The target was the S-protein homolog from Prunus.

Target sequence: MRQLFYFVLFLSLAFGPRSCFGFWPGKKHFVRIKNELSTQQLNYHCESDMDDLGDRILAPHQEWEFKFRASFDTYFQCSMWYANFIVTFDVFYPSDAFMDRCGGVHCIWRTQESGIYLFHIKTGEWEKMYDWGTRT

Starting nanobody binder (both chains numbered sequentially as shown): QLQLVESGGGLVQPGGSLRLSCEASGFIYSRSLTAWYRQAPGKQRELVAFITSSGFKNYADSVKGRFTISRDNAKNTVYLQMNSLRPEDTAIYYCAKFFSIYGDYALEYWGKGTPVTVSS

Predicted starting complex, target first:
Amino acid sequence: MRQLFYFVLFLSLAFGPRSCFGFWPGKKHFVRIKNELSTQQLNYHCESDMDDLGDRILAPHQEWEFKFRASFDTYFQCSMWYANFIVTFDVFYPSDAFMDRCGGVHCIWRTQESGIYLFHIKTGEWEKMYDWGTRT
Amino acid sequence: QLQLVESGGGLVQPGGSLRLSCEASGFIYSRSLTAWYRQAPGKQRELVAFITSSGFKNYADSVKGRFTISRDNAKNTVYLQMNSLRPEDTAIYYCAKFFSIYGDYALEYWGKGTPVTVSS
């Protein structure tokens, strides 16, 4: 009984799930991209090691969402561009710190002329994450 | 300190071809995007083509079907094959790399440029 208790506690501390509000392997995750450029359409291409989500365009105020089951090696990188501005970054990566910035399993991105923003679901706040390339 | 060195520019007649190279040295972030820009005298720098780390390629409308971007990862080199060149393609061609460091910021690095002149 005591030895089983220590074994269970040890597994919980070493190998078991901790109370973490971020990444959980095998859980369904969602990425949403919203174009909030004032007049320009957003061009974008998103991919992982396993998936190519294709060439896509969003008109102003349109959004697009995709879902997937994540693992420890699931990364989705998007390249986004309009006119001569370009940015490339991971819209999802398997990190507790990143999931905390999303505020859950939905990672919601917004593009504006001023930059690229991530929505925190629990606080309702937008955080600027990146600037457009060649803006300087 | 990432360094980018362009080469392969020069003088060519209309209808001719050139192959530009962008060789990267130093620290190279594997998930980077490499782009070719060009700037003609008195004009804004414009995006010509790019290639992602996975091999996705994009071209400006003005060069589609004439220019081809490609990559040799073993040499850390990105190429721009320019065919059917026109006087309007005359510019200084710049190689750029874009990447993001998780959680903090996007970075961009530029070469010094290689001039291309298309004239008879």

All structures and outcomes were computed rather than measured, so every binding effect is a prediction.

## Step 1: positions 98 and 106

The binder's CDR3 loop received two mutations, phenylalanine 98 to glutamine and alanine 106 to isoleucine. Phe98 had rested against target Ile86, Gly133 and Thr134, while Ala106 only grazed target Tyr130 and Asp131. Compared with the starting design, the pair produced tighter predicted binding and became the baseline.

Gln98 hydrogen-bonded to the target backbone at Ile86 and Thr88, and Ile106 met target Val87 and Tyr130. These gains probably outweighed the loss of a hydrogen bond from binder Tyr37 to the backbone of target Asn84.

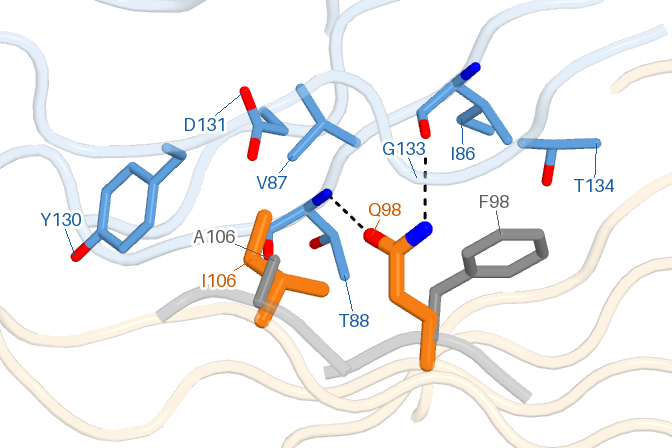
Phenylalanine 98 to glutamine and alanine 106 to isoleucine, with old side chains gray, new ones orange, and target residues including Ile86, Thr88 and Tyr130 blue. Here and below, any dashes link polar atoms that lie close in one sampled model; the text counts only contacts that most of the models share.

## Step 2: positions 100 and 104

This step changed binder serine 100 to isoleucine and aspartate 104 to proline. Ser100 had contacted target Phe89, and Asp104 had brushed target Met129 and Tyr130. The variant was assessed against the baseline, and its modeled binding was judged better, so both mutations were carried forward.

Ile100 spanned target Gln77, Thr88 and Phe89, while Pro104 replaced binder Tyr102 against target Tyr93. Broader packing and a stiffer loop may have compensated for a lost backbone hydrogen bond from binder Arg31 to target Gln77.

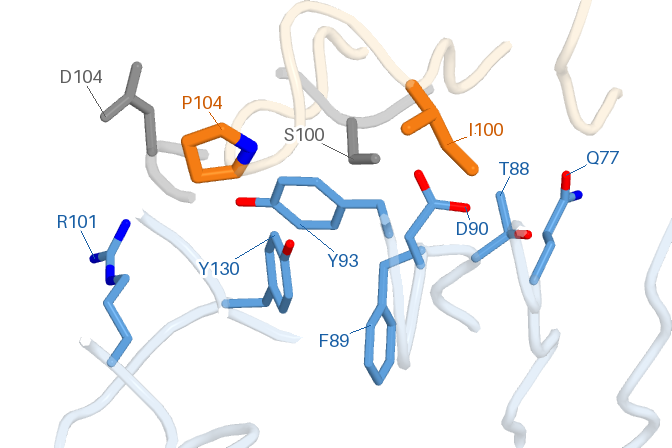
Serine 100 to isoleucine and aspartate 104 to proline, with target Gln77, Thr88, Phe89 and Tyr93.

## Step 3: positions 31 and 98

The binder mutations were arginine 31 to leucine and glutamine 98 to valine. Arg31 had formed a salt bridge with target Asp90, and Gln98 had bonded to the target backbone at Ile86 and Thr88. In this mutant, predicted binding was greatly diminished, and the baseline stood.

The binder shifted, leaving Leu31 without a steady partner and Val98 against target Gly133. Neither hydrocarbon side chain could replace the polar interactions, a likely cause of the decline.

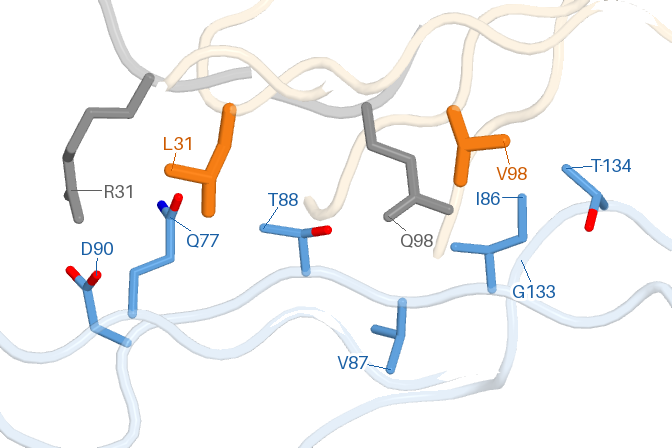
Arginine 31 to leucine and glutamine 98 to valine, with target Ile86, Thr88, Asp90 and Gly133.

## Step 4: positions 33 and 106

Binder leucine 33 was changed to tyrosine and isoleucine 106 to phenylalanine. Leu33 had lain against target Ile86 and Thr88, and Ile106 against target Tyr130. Relative to the baseline, these mutations gave much looser predicted binding and were dropped.

The variant could not be placed reliably on the target. The aromatic rings may have been too bulky, although no dependable contacts were available to show this.

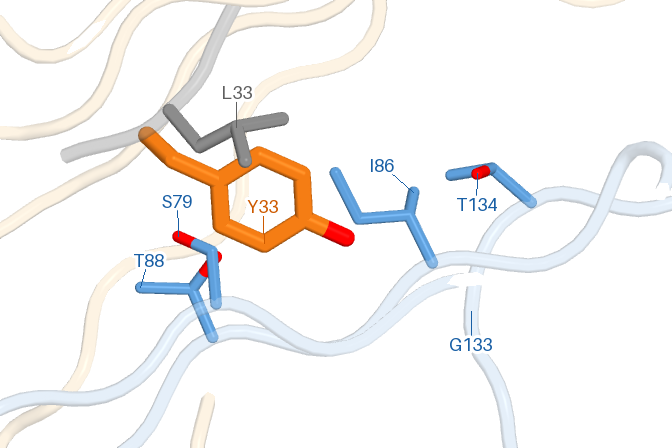
Leucine 33 to tyrosine, with target Ser79, Ile86 and Thr88.

## Step 5: positions 50 and 100

This step combined phenylalanine 50 to leucine with isoleucine 100 to valine in the binder. Phe50 had touched target Trp81 and Ile86, and Ile100 had covered target Gln77, Thr88 and Phe89. The variant's computed binding was judged far worse than that of the baseline, which was retained.

Leu50 kept only Trp81, and Val100 exchanged Gln77 for target Asp90. Binder Leu33 and Leu47 also lost hold of Ile86. Thinner hydrophobic packing apparently cost more than new hydrogen bonds to target Glu47 and Asn84 returned.

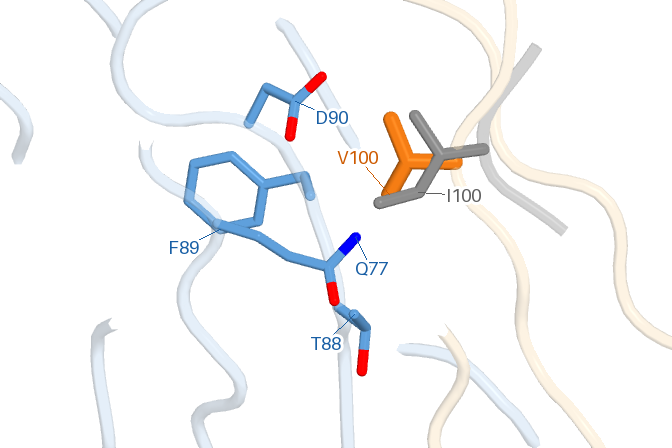
Isoleucine 100 to valine, with target Gln77, Thr88, Phe89 and Asp90.

## Step 6: positions 54 and 100

Binder serine 54 was mutated to threonine and isoleucine 100 to glutamine. Ser54 had hydrogen-bonded to target Glu47, while Ile100 sat against target Gln77, Thr88 and Phe89. The mutant's expected binding was diminished, and it was set aside.

Thr54 preserved the Glu47 bond. Gln100 gave up Gln77 and Thr88 but bonded to target Tyr130 and the Asp90 backbone. Those bonds may not have repaid the lost packing and the cost of removing water from an amide.

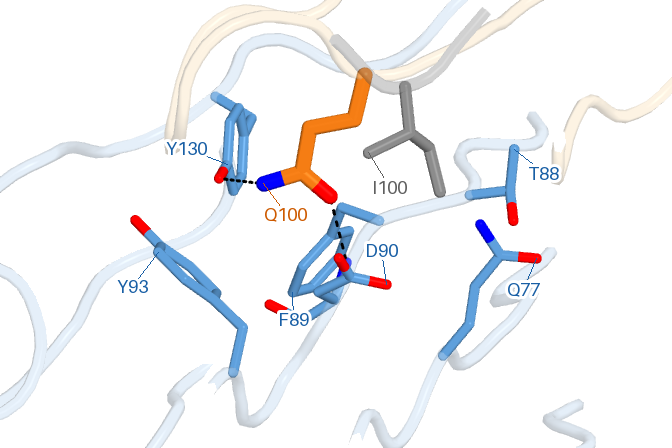
Isoleucine 100 to glutamine, with target Phe89, Asp90 and Tyr130.

## Step 7: positions 33 and 106

The binder received leucine 33 to tryptophan and isoleucine 106 to alanine. Leu33 had contacted target Ile86 and Thr88, and Ile106 had contacted target Tyr130. Compared with the baseline, the pair produced far looser modeled binding and was not kept.

No trustworthy arrangement of the complex emerged. Crowding by tryptophan was plausible, since the starting design had accommodated Ala106, but the two effects were not separated.

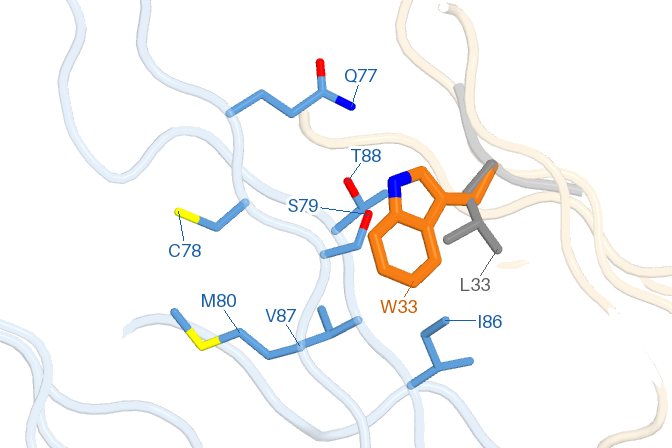
Leucine 33 to tryptophan, laid onto the earlier design's pose, with target Ser79, Ile86 and Thr88.

## Step 8: positions 56 and 58

In the binder's CDR2, phenylalanine 56 was changed to glutamine and asparagine 58 to tyrosine. Both original residues had touched target Trp81, and Phe56 also reached target His45 and Asp55. Weighed against the baseline, the variant was judged far worse in predicted binding and was discarded.

Tyr58 still met Trp81, but Gln56 retained only His45. A ring at position 58 seemingly could not substitute for one at position 56.

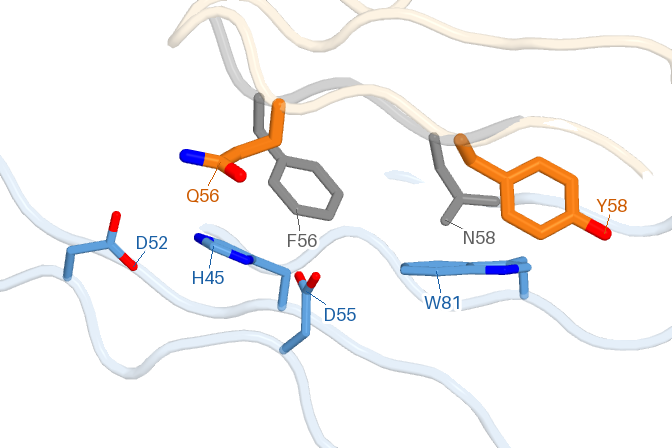
Phenylalanine 56 to glutamine and asparagine 58 to tyrosine, with target His45, Asp55 and Trp81.

## Step 9: positions 31 and 106

This step changed binder arginine 31 to lysine and isoleucine 106 to valine. Arg31 had paired with target Asp90, and Ile106 had leaned on target Tyr130. For this mutant, computed binding was reduced, leaving the baseline unchanged.

Lys31 maintained the salt bridge, whereas Val106 lost Tyr130 and merely skimmed target Asp131 and Gly133. Binder Ile100 also parted from target Gln77. Valine may have been too short, though a cost from lysine could not be excluded.

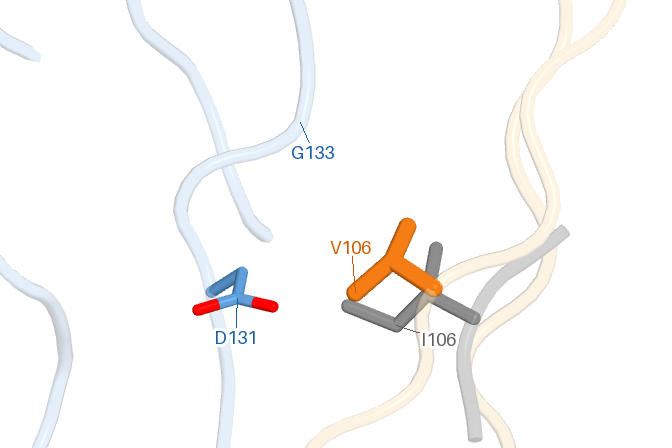
Isoleucine 106 to valine, with the old binder laid onto the new pose beside target Asp131 and Gly133.

## Step 10: positions 50 and 56

The binder mutations were phenylalanine 50 to tyrosine and phenylalanine 56 to tryptophan. Both rings had contacted target Trp81, with Phe50 also meeting target Ile86, and Phe56 meeting target His45 and Asp55. Together, the mutations produced much weaker predicted binding than the baseline and were rejected.

The binder's position on the target was uncertain, so contacts could not explain the result. The space around Trp81 may not have tolerated both an added hydroxyl and a larger ring.

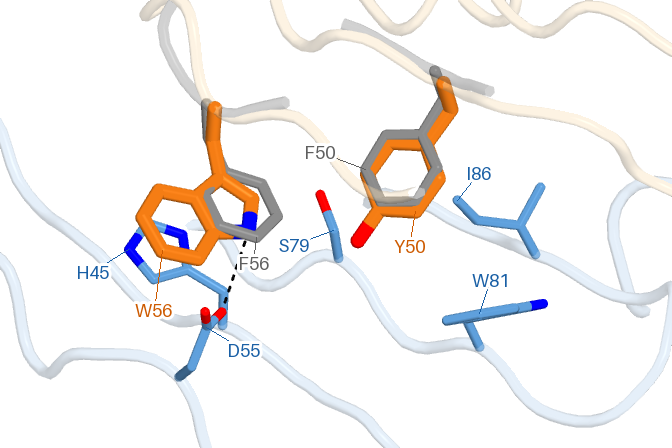
Phenylalanine 50 to tyrosine and phenylalanine 56 to tryptophan, with target His45, Trp81 and Ile86.

## Step 11: positions 104 and 106

Binder proline 104 was changed to aspartate and isoleucine 106 to threonine. The old residues had rested on target Tyr93 and Tyr130, respectively. The variant was evaluated against the baseline, and its expected binding was judged far worse, so neither mutation was retained.

Asp104 only grazed target Met129 and Tyr130, and Thr106 scarcely reached Tyr130. These polar residues probably suited the tyrosine surfaces less well, and removing proline may have loosened the loop.

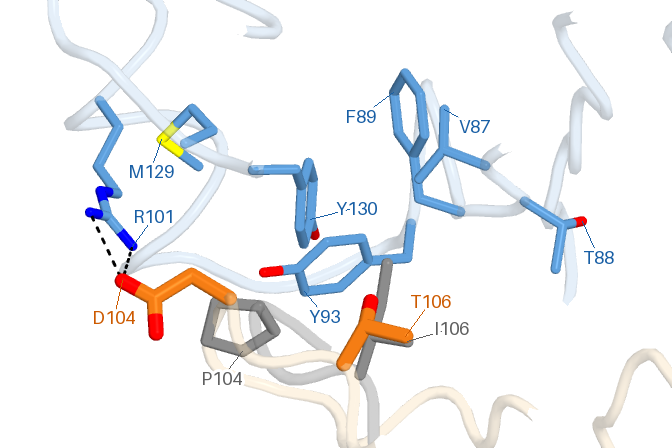
Proline 104 to aspartate and isoleucine 106 to threonine, with target Tyr93, Met129 and Tyr130.

## Step 12: positions 30 and 52

This step paired serine 30 to lysine with threonine 52 to isoleucine in the binder. Ser30 had lacked a consistent target contact, and Thr52 had lightly touched target Glu47 and Ser79. The mutant's predicted binding was enhanced, and it became the baseline.

Lys30 likewise found no steady partner, and Ile52 only brushed target His45, Glu47 and Ser79. The contacts did not explain the gain.

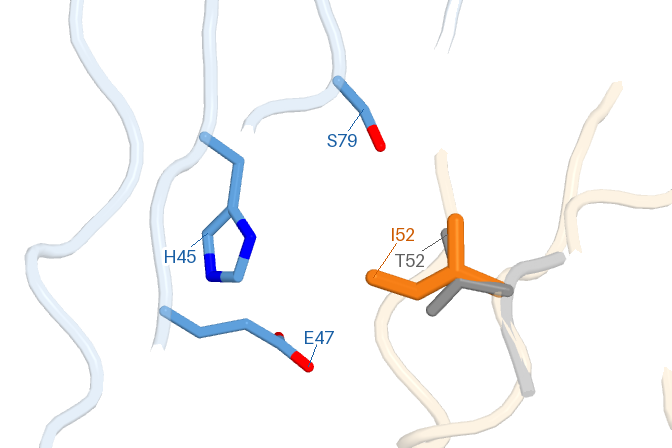
Threonine 52 to isoleucine, with target His45, Glu47 and Ser79.

## Step 13: positions 50 and 104

The binder received phenylalanine 50 to methionine and proline 104 to glutamate. Phe50 had lain against target Trp81 and Ile86, and in this baseline the Pro104 backbone hydrogen-bonded to target Tyr130. By comparison, the mutations produced far looser computed binding and were dropped.

The modeling gave no reliable binding orientation. Replacing two rigid rings with flexible chains might have weakened both packing and loop shape.

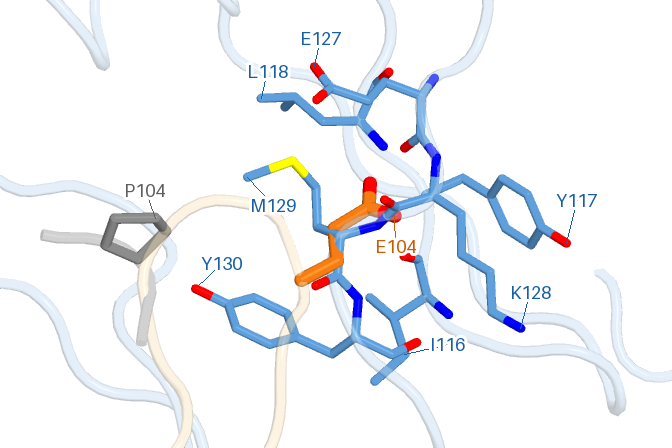
Proline 104 to glutamate, laid onto the earlier design's pose, with target Lys128, Met129 and Tyr130.

## Step 14: positions 56 and 100

Binder phenylalanine 56 was mutated to leucine and isoleucine 100 to tyrosine. Phe56 had covered target His45, Asp55 and Trp81, and Ile100 had covered target Gln77, Thr88 and Phe89. The variant's modeled binding was judged much worse, and the baseline remained.

The complex was too uncertain for new contacts to be assigned. Removing a ring at one site and adding one at the other may have spoiled the fit at either.

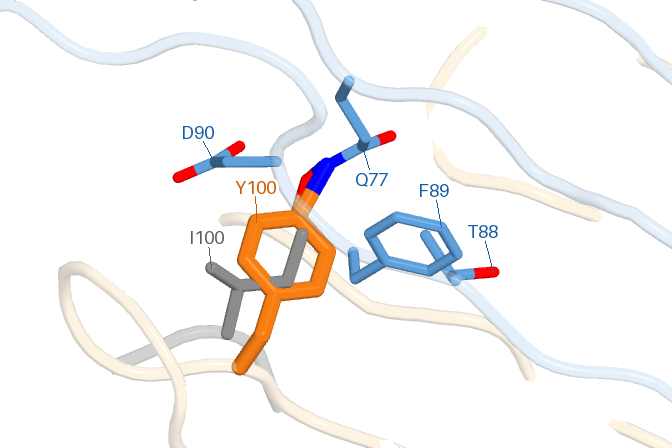
Isoleucine 100 to tyrosine, with target Gln77, Thr88, Phe89 and Asp90.

## Step 15: positions 50 and 58

This step changed binder phenylalanine 50 to leucine and asparagine 58 to phenylalanine. Both original residues had touched target Trp81, and Phe50 also touched target Ile86. In this mutant, predicted binding was sharply diminished, and neither mutation was kept.

The binder moved, with Leu50 retaining Ile86 and Phe58 reaching target Trp81, Asn84 and Ile86. Binder Leu33 lost Ile86, and binder Leu47 lost its packing and backbone hydrogen bond with Asn84. The new ring's contacts apparently could not offset this wider disruption.

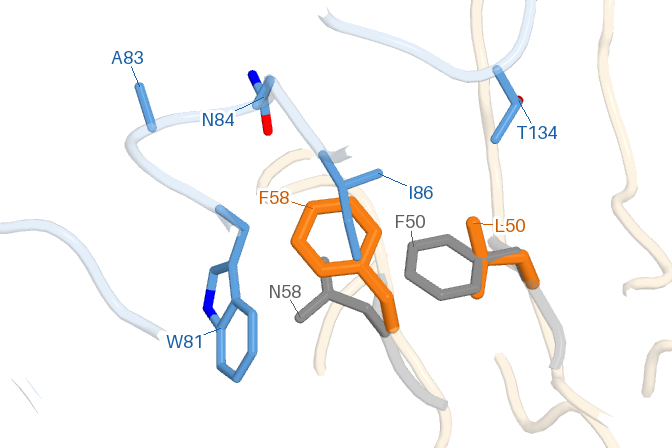
Phenylalanine 50 to leucine and asparagine 58 to phenylalanine, with the old binder laid onto the new pose beside target Trp81, Asn84 and Ile86.

## Step 16: positions 54 and 100

The binder mutations were serine 54 to arginine and isoleucine 100 to valine. Ser54 had bonded to target Glu47, and Ile100 had contacted target Gln77, Thr88 and Phe89. The pair gave looser expected binding than the baseline, which was retained.

Arg54 formed salt bridges with target Glu47 and Asp49, and Val100 kept isoleucine's partners, so the contacts offered no clear explanation. Immobilizing and dehydrating arginine may have been costly, or valine may have filled its site less fully.

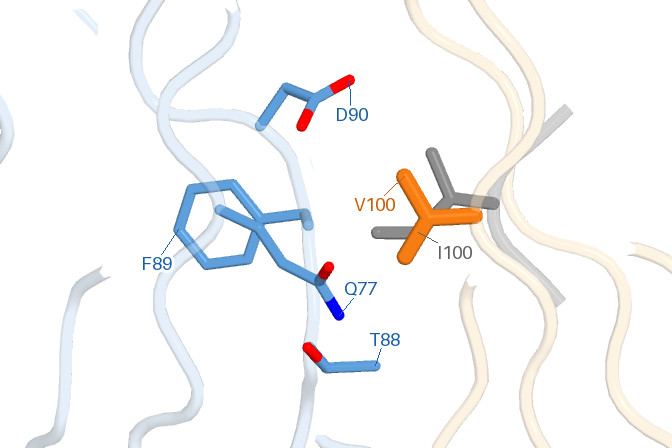
Isoleucine 100 to valine, with target Gln77, Thr88 and Phe89.

## Step 17: positions 56 and 98

Binder phenylalanine 56 was changed to threonine and glutamine 98 to tyrosine. Phe56 had met target His45, Asp55 and Trp81, while Gln98 bonded to the target backbone at Ile86 and Thr88. Set against the baseline, the variant was judged far worse in computed binding and was discarded.

Thr56 lost Trp81 and hardly reached the other partners, and Tyr98 only skimmed target Thr88 and Gly133. The loss of aromatic packing and backbone hydrogen bonds probably accounted for the decline.

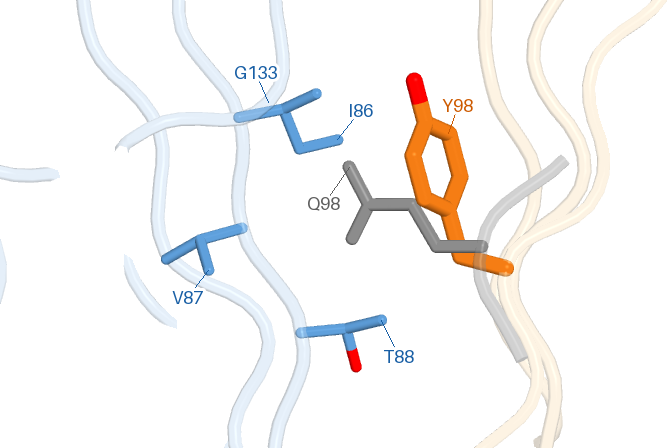
Glutamine 98 to tyrosine, with target Ile86, Val87, Thr88 and Gly133.

## Step 18: positions 33 and 56

The binder received leucine 33 to valine and phenylalanine 56 to methionine. Leu33 had contacted target Ile86 and Thr88, and Phe56 had contacted target His45, Asp55 and Trp81. The mutant's predicted binding was greatly diminished, and the baseline stood.

Met56 kept the same partners, but Val33 and binder Leu47 both lost Ile86. Poorer coverage of Ile86, or the absence of a flat ring beside Trp81, may have outweighed new hydrogen bonds from binder Ser53 to target Glu47 and Gln77.

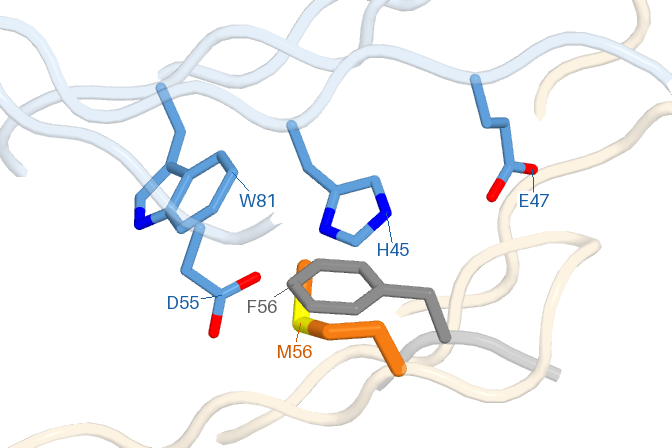
Phenylalanine 56 to methionine, with target His45, Glu47, Asp55 and Trp81.

## Final design and predicted preferences

The best design came from step 12, with a confidently modeled interface and far better predicted binding than the start. It carried serine 30 to lysine, threonine 52 to isoleucine, phenylalanine 98 to glutamine, serine 100 to isoleucine, aspartate 104 to proline and alanine 106 to isoleucine.

Final sequence: QLQLVESGGGLVQPGGSLRLSCEASGFIYKRSLTAWYRQAPGKQRELVAFIISSGFKNYADSVKGRFTISRDNAKNTVYLQMNSLRPEDTAIYYCAKQFIIYGPYILEYWGKGTPVTVSS

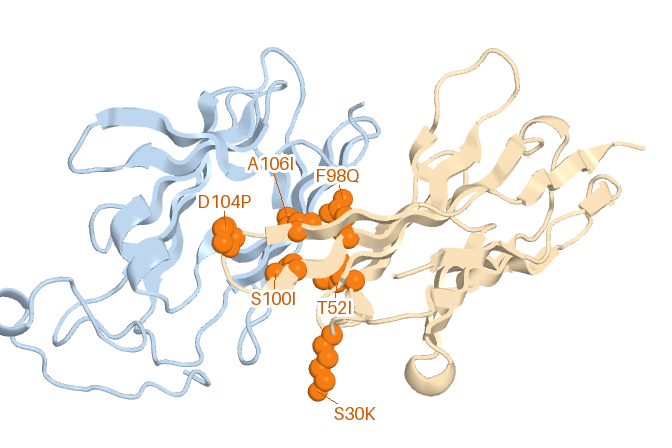
The whole final complex, with the target pale blue, the binder pale orange, and side chains that differ from the start as orange spheres.

Because mutations always came in pairs, preferences at single positions remained inferences. The predictions favored a hydrophobic patch over target Trp81 and Ile86, built from binder Leu33, Phe50 and Phe56 and supported by framework Leu47. In CDR3, they favored the Gln98 amide for bonding to the target backbone, Ile100 against target Thr88 and Phe89, and rigid Pro104 with nonpolar Ile106 beside target Tyr130. The best design also retained positively charged Arg31 opposite target Asp90, the small Ser54 hydroxyl opposite target Glu47, and Asn58 beside target Trp81.

The predictions disfavored every variant that resized binder Leu33, replaced Phe50 or Phe56, or gave up Gln98, Ile100, Pro104 or Ile106, even through conservative substitutions. Added hydrogen bonds or salt bridges did not rescue such variants. Overall, the predictions favored closely fitted nonpolar side chains around a few well-placed polar anchors.